The starting design was a nanobody (VHH) modelled against the Head Tail Connector Protein, with its CDR loops and part of its framework lying across the target's N-terminal helix and a nearby loop.

Target: MEQKLILALLKAKLGISGTFRDEYLNHLILSVQDEIKKQKKIKLDINRYDHMDFLIDYSAFRYDNRDNNILMPKHLQYRLHNLLLENLRSDVDVE

Starting design: QVQLVETGGGLVQAGGSLRLSCAASGNAFGIYIMGWYRQAPGKQRELVAAILRSGIAAYADSVQGRFTISRDNAKNAVYLQMNSLTPEDTAVYFCNARSSGRPPTSGGNVYWGQGTQVTVSS

Structure prediction before any mutation:
């Protein structure tokens, strides 16, 4: 259910219709989630607006730049940094 | 707490049209996505359409071009115009809303309506 929503939103953001790219886009969404989990230790929670919005925007960026090896743009880096800071604060507050 | 109320379901012949409405009541502040899901007997609930506060709309491929989702942000209401209906569209249609937790520790919430039956006869 959630995978279909994320895919539909990504397709809407990219202006893509039809199912031709669905498999690629699903792999890209999973790749973004895995990248963030492995490199930043953040499991993106699609029930949080800030996490879902970042997932869609970074996945769209990765799609638009799929033929190049372009680094994450600064505005997405700042948003990710803020998510990281919030996760560290939440870990402390749980104690 | 948000309550979602669906209206507009019913019986229609194939090729006909229906318009579903859903209004959010209660503490509806922070709703960023509203949408429609449906569940036919013996099937899993599936996405039909979703719309962001910005107005960007996403559709399942099976309804693209036949259904139109829209929203009224002031009323926290969402609408689904369903045209060119076929018996395969027969299902219970559920309104869905997602709110954002502005404090990160609050998280967001997912809300569901009770559902409205849409039946499309041959």
């Amino acid at each position: 259910m959630e995978q279909k929503l994320i895919l539909a939103l990504l397709k809407a953001k990219l202006g893509i219709s039809g199912t031709f790219r669905d498999e690629y886009l699903n792999h890209l969404i999973l790749s973004v989630q895995d990248e963030i989990k492995k490199q930043k230790k953040i499991k993106l929670d699609i029930n949080r607006y800030d996490h879902m919005d970042f997932l869609i925007d970074y996945s769209a960026f990765r799609y638009d730049n799929r033929d190049n090896n372009i680094l994450m743009p600064k505005h997405l880096q700042y948003r990710l940094h803020n998510l990281l800071l919030e996760n560290l604060r939440s870990d402390v507050d749980v104690e | 707490q948000v309550q979602l109320v669906e209206t507009g379901g019913g019986l229609v012949q194939a090729g006909g049209s229906l318009r579903l409405s859903c209004a959010a009541s209660g503490n509806a502040f922070g709703i960023y996505i509203m949408g429609w899901y449906r569940q036919a007997p013996g099937k899993q609930r599936e996405l039909v359409a979703a719309i962001l506060r910005s107005g960007i709309a996403a559709y399942a491929d099976s309804v693209q071009g036949r259904f139109t989702i829209s929203r009224d942000n002031a009323k926290n209401a969402v609408y689904l115009q369903m045209n060119s209906l076929t018996p395969e569209d027969t299902a219970v249609y559920f309104c869905n809303a997602r709110s954002s937790g502005r404090p990160p520790t609050s998280g967001g919430n997912v809300y569901w309506g009770q559902g409205t039956q849409v039946t499309v006869s041959s």

Nothing here was assayed: the structures and all effects on binding were model predictions. Numbering is sequential along each chain, not an antibody scheme.

The binder's framework residues Tyr37, Arg45 and Trp112 surrounded target Met1, and its Asp61 paired with target Lys11. CDR2 covered target Ala8 and Leu9, while CDR1 and CDR3 met target Tyr49. Binder Arg98 linked the target's helix and loop. This was the initial working design.

The first variant combined I33K in CDR1 with L52M in CDR2. Ile33 had grazed target Leu9 and Met52, and Leu52 had rested on Leu9. The predicted verdict for binding was impairment. No reliable pose emerged. A lysine charge beside hydrophobic residues may have been costly, but the edits were not separated.

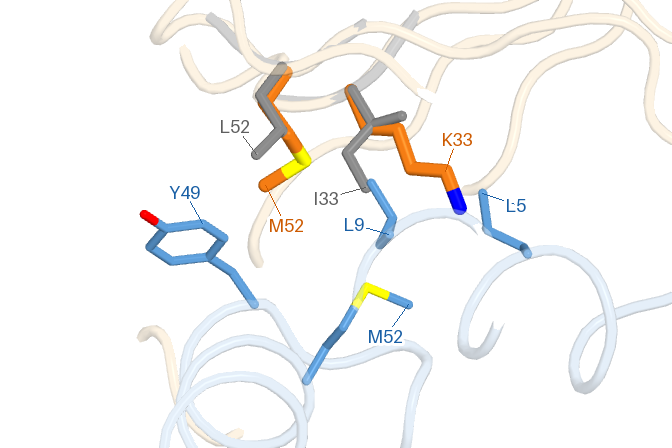
I33K and L52M overlaid on the earlier pose near target Leu9 and Met52, with old side chains gray, new ones orange and target residues blue. Dashes in these pictures mark polar contacts in a single prediction; the text goes by what most predictions agree on, which may be fewer bonds.

Next came A58I, S100L and G107H. Ala58 had sat against target Ala8 and Leu9, Ser100 against Tyr49, and Gly107 just within reach of Arg48. The likely effect was weaker binding. The model could not place this variant confidently, and any of the enlarged residues could have crowded the interface.

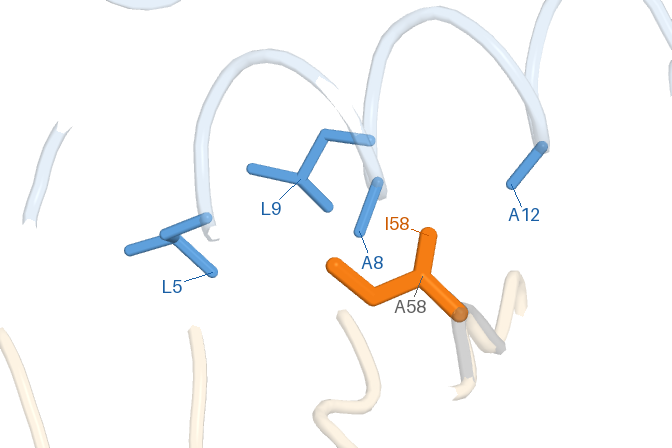
A58I overlaid on the earlier pose beside target Ala8 and Leu9.

S100Q and G108L changed CDR3, where Ser100 had contacted target Tyr49 and Gly108 had brushed Asn47 and Arg48. The working design was predicted to be roughly matched, and it stayed. Gln100 only skimmed Asn47 and Tyr49, Leu108 found no lasting contact, and binder Arg102 approached the like-charged target Arg48. The extra bulk apparently bought nothing.

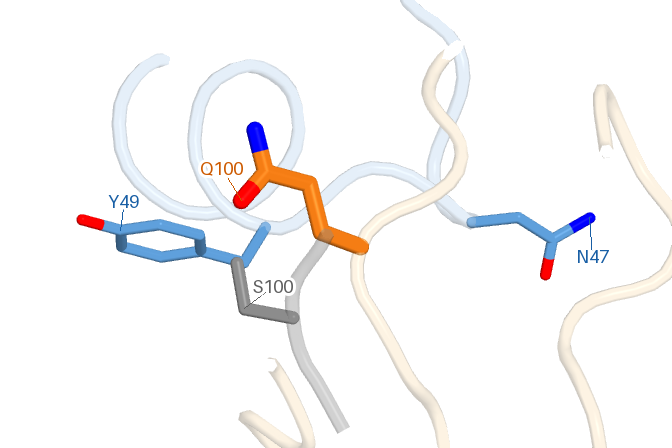
S100Q with target Asn47 and Tyr49.

R98V replaced the CDR3 arginine that had formed a salt bridge with target Glu2, lain against Leu5 and hydrogen-bonded to Asn47. It weakened predicted binding, leaving no convincing pose. Valine lacks the reach and charge those interactions probably needed.

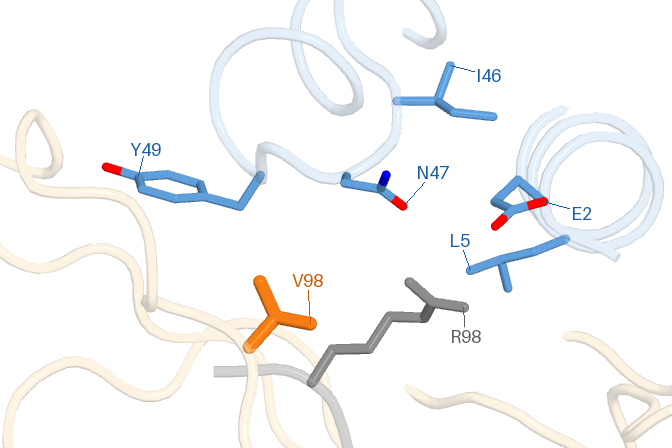
R98V amid target Glu2, Leu5 and Asn47.

S99A removed a hydroxyl from a CDR3 residue that had lightly touched target Asn47. The variant was expected to engage the target about as tightly as the working design, and was not adopted. Alanine kept the faint contact, suggesting the hydroxyl contributed little.

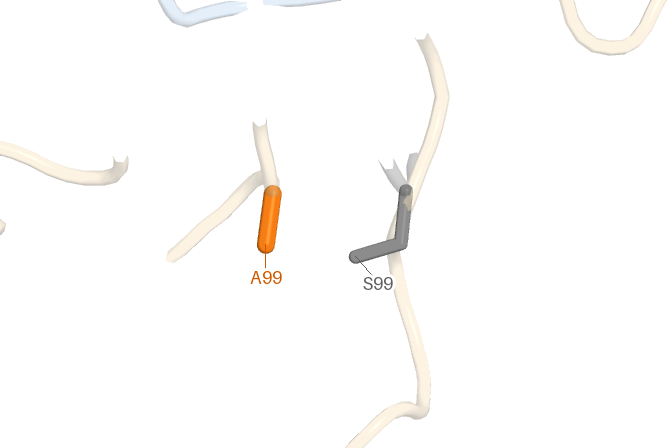
S99A, with no target residue close enough to draw.

T105M altered a CDR3 threonine in marginal contact with target Ser90. By the model's reckoning, this made a stronger binder, which became the working design. Met105 merely grazed target Arg48, but binder Gly101 gained a backbone-to-backbone hydrogen bond with Asn47. The benefit may therefore have come from the loop settling differently.

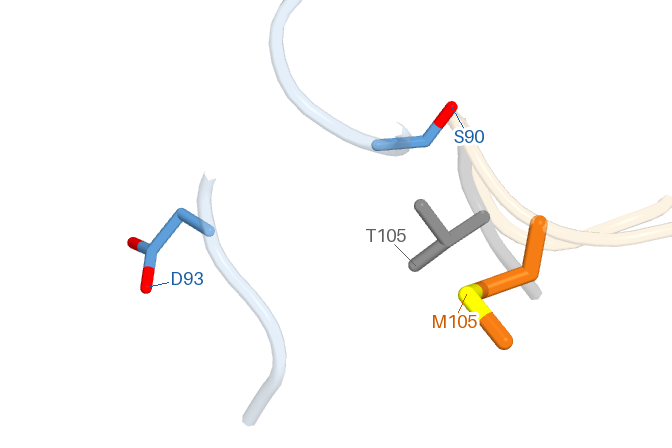
T105M near target Ser90 and Asp93.

R98Q put glutamine where arginine had paired with target Glu2 and leaned on Leu5. The computed verdict was severe impairment, with no dependable pose. Glutamine is polar and fairly long but neutral, so this pointed to a need for arginine's charge or full reach.

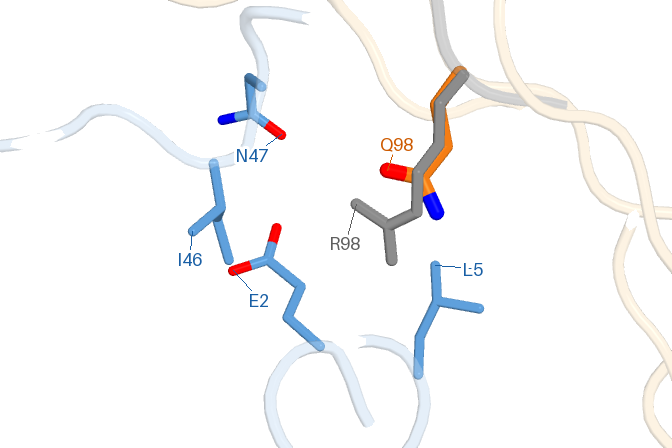
R98Q with target Glu2, Leu5 and Asn47.

A50Y enlarged a CDR2 alanine that had just reached target Leu5. The likely effect was much weaker binding. The model settled on no clear placement, perhaps because a ring could not fit so near the helix.

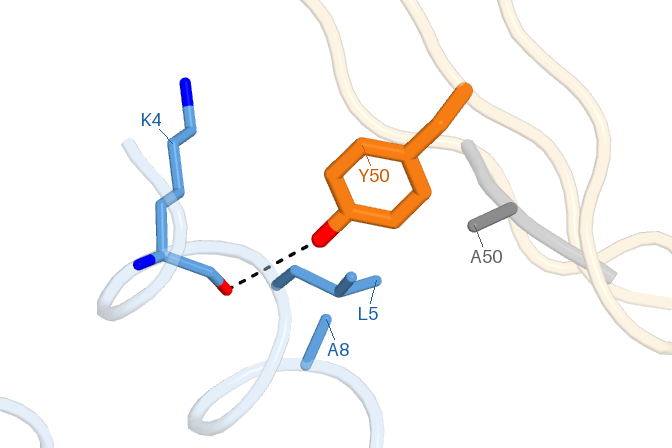
A50Y facing target Lys4, Leu5 and Ala8.

Y32A, S100A and N109K came together. Tyr32 had contacted target Asn47 and Tyr49 and hydrogen-bonded to the Ile46 backbone. Ser100 had lain on Tyr49 and bonded to its backbone, while Asn109 had no regular partner. The working design was predicted to be far outperformed, and all three edits were carried forward.

The pose shifted. Ala32 nestled against target Asn47, Arg48 and Tyr49. Ala100 met Arg48 and made a backbone-to-backbone hydrogen bond with Asn47, which Lys109 brushed. Binder Ile33 now pressed on target Leu5, Ile46 and Met52, while Tyr37 left target Met1 and Asp61 left Lys11 and Thr19. Smaller side chains may have let the loops sit closer, though no single edit could be credited.

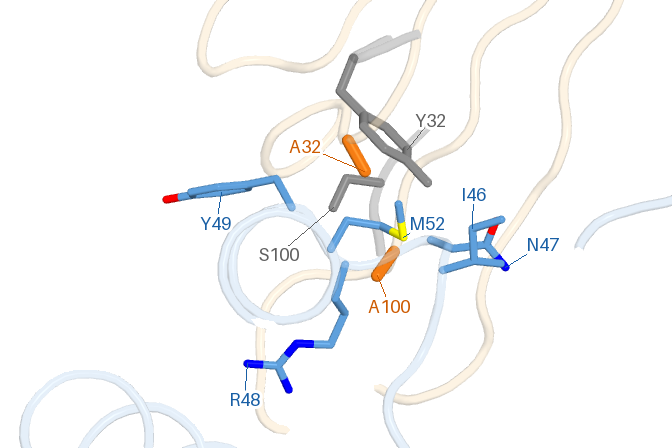
Y32A and S100A along target Ile46, Asn47, Arg48 and Tyr49.

L52M and S99A were then paired. Leu52 had been touching target Leu9, Met52 and Ile56, and Ser99 still skimmed Asn47. The pair strengthened predicted binding and joined the working design. The binder's new Met52 kept those contacts and added target Asp53. Binder Ile33 traded target Ile46 for Leu9, Arg98 gained packing against Leu5, and Ala99 remained peripheral.

Since S99A had been neutral earlier, flexible methionine fitting the hydrophobic patch was the likelier cause. That also cast suspicion on I33K in the first variant, although the pose had since changed.

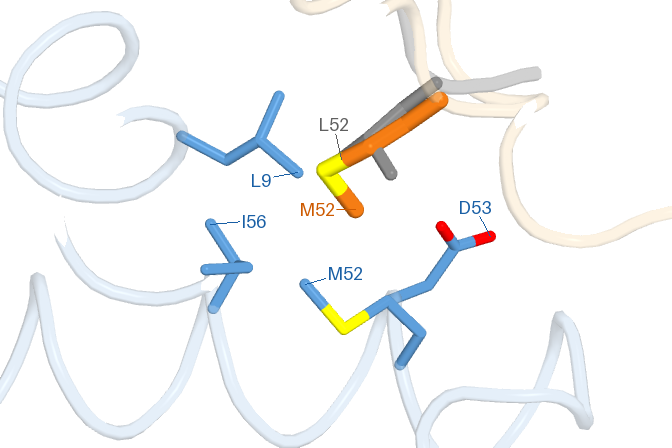
L52M against target Leu9, Met52, Asp53 and Ile56.

Another variant carried A32F, I33L and I56L. Ala32 had lain along target Asn47 to Tyr49, Ile33 on Leu5, Leu9 and Met52, and binder Ile56 on Leu9, Ala12 and Lys13. It was modelled as engaging the target far less tightly. Phe32 added target Met52, but Leu33 kept only Leu5, and Leu56 lost Leu9. Binder Met52 lost target Met52 and Ile56, while framework contacts with Met1 returned. The binder seemed to have tipped back toward its earlier seating, loosening its hydrophobic contacts.

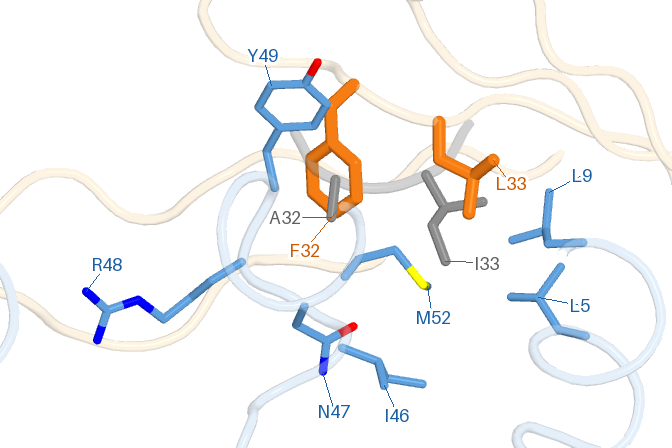
A32F and I33L near target Leu5, Leu9, Tyr49 and Met52.

G30I, A57I and R98T followed. Gly30 had grazed target Tyr49 and Ala57 had grazed Ala12, whereas Arg98 had engaged Glu2, Leu5, Ile46 and Asn47. The model judged this a much weaker binder. Ile30 leaned on Tyr49, Ile57 stayed marginal, and Thr98 retained only Asn47. Binder Ala32 also lost target Asn47 and Arg48. Given the earlier results, removing arginine was the leading suspect.

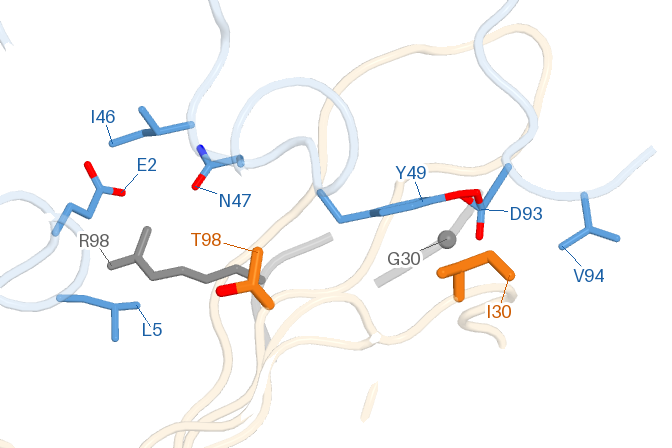
R98T and G30I with target Glu2, Leu5, Asn47 and Tyr49.

F29W, A100Y and P104T were tried next. Phe29 had brushed target Tyr49 and Pro104 had brushed Asp91, while Ala100 had bonded to the Asn47 backbone and touched Arg48. The predicted verdict was essentially no change, so the working design stayed. Trp29 covered Arg48 and Tyr49, and Thr104 had no stable contact. Tyr100 lay along Asp45, Asn47 and Arg48, with a hydrogen bond to Asp45 replacing the backbone one. Gains and losses may have cancelled.

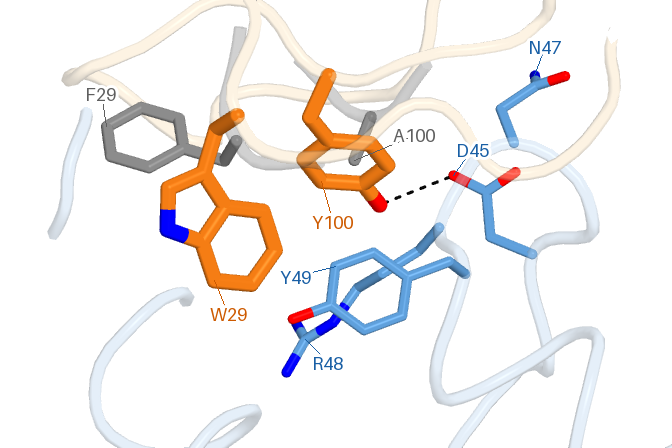
A100Y and F29W beside target Asp45, Asn47, Arg48 and Tyr49.

A58V alone enlarged the alanine seated on target Ala8 and Leu9. The expected effect was far weaker binding, and no credible pose was found. As with isoleucine earlier, a branched side chain probably had no room against the helix.

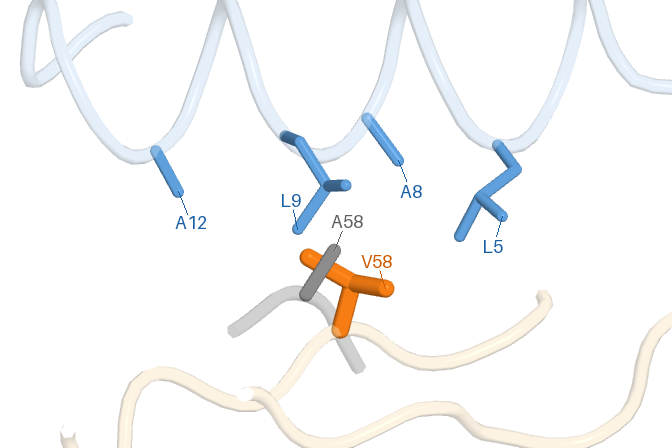
A58V against target Ala8 and Leu9.

S54Y was combined with R98Q. Ser54 had hardly touched target Asp53, while Arg98 had spanned Glu2, Leu5, Ile46 and Asn47. The working design was predicted to remain much the better binder. The variant could not be reliably placed. R98Q had done that alone before, so little could be learned about Tyr54.

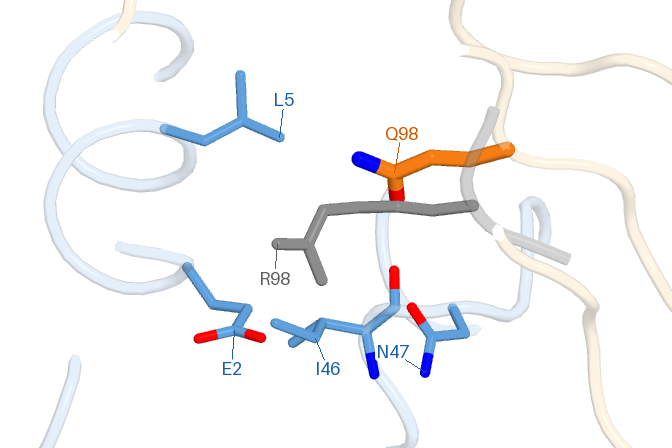
R98Q among target Glu2, Leu5, Ile46 and Asn47.

R53K, A100L and P103I changed CDR2 and CDR3. Arg53 had rested on target Tyr49, Ala100 had met Asn47 and Arg48, and Pro103 had skimmed Asn87 and Ser90. Together they greatly weakened predicted binding. With no trustworthy pose, the cause stayed unclear. Leu100 had now appeared in two losing combinations, but glutamine and tyrosine had been tolerated there, so size alone was no explanation.

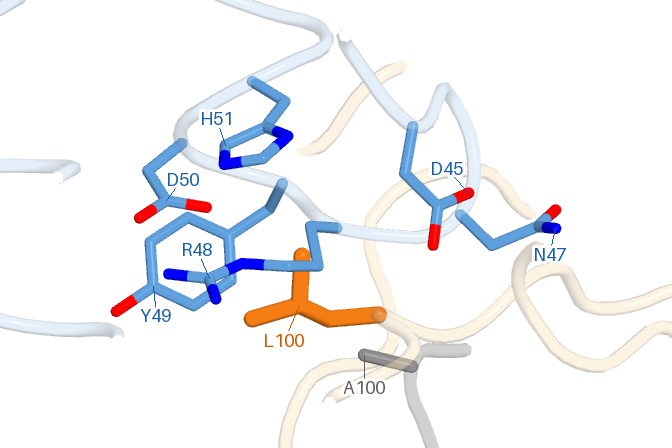
A100L overlaid on the earlier pose near target Asp45, Asn47, Arg48 and Tyr49.

The best design overall carried Y32A, L52M, S99A, S100A, T105M and N109K. It was predicted to bind far better than the start, with a confidently modelled interface.

Final design: QVQLVETGGGLVQAGGSLRLSCAASGNAFGIAIMGWYRQAPGKQRELVAAIMRSGIAAYADSVQGRFTISRDNAKNAVYLQMNSLTPEDTAVYFCNARAAGRPPMSGGKVYWGQGTQVTVSS

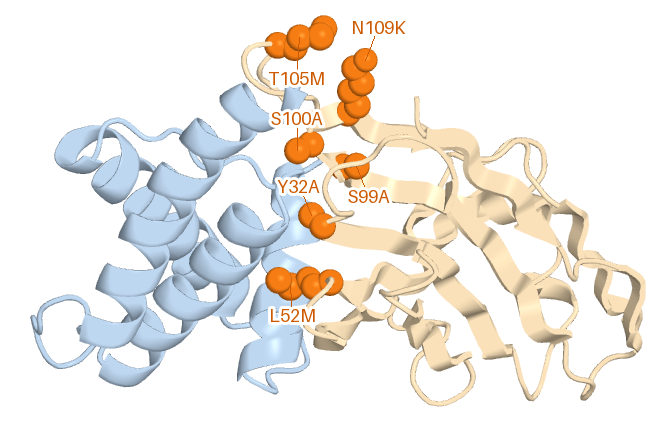
The final complex, with the target pale blue, the binder pale orange and side chains that differ from the start as orange spheres.

For this target, the predictions favored a binder with a long, positive side chain at 98, where arginine paired with target Glu2 and reached Leu5, Ile46 and Asn47. They favored hydrophobic cover around target Leu9 from binder Ile33, Met52 and Ile56, with small alanines at 50 and 58 facing the helix. Along the target's Asp45 to Tyr49 stretch they favored a close approach, with alanines at binder 32 and 100, Arg53 on Tyr49, and hydrogen bonds from the backbones of Ala100 and Gly108 to target Asn47 and Asp45.

The clearest things to avoid were replacing Arg98 and adding bulk at 50 or 58. Lysine or leucine at 33, phenylalanine at 32 and leucine at 56 or 100 also looked unpromising, though those appeared only in combinations.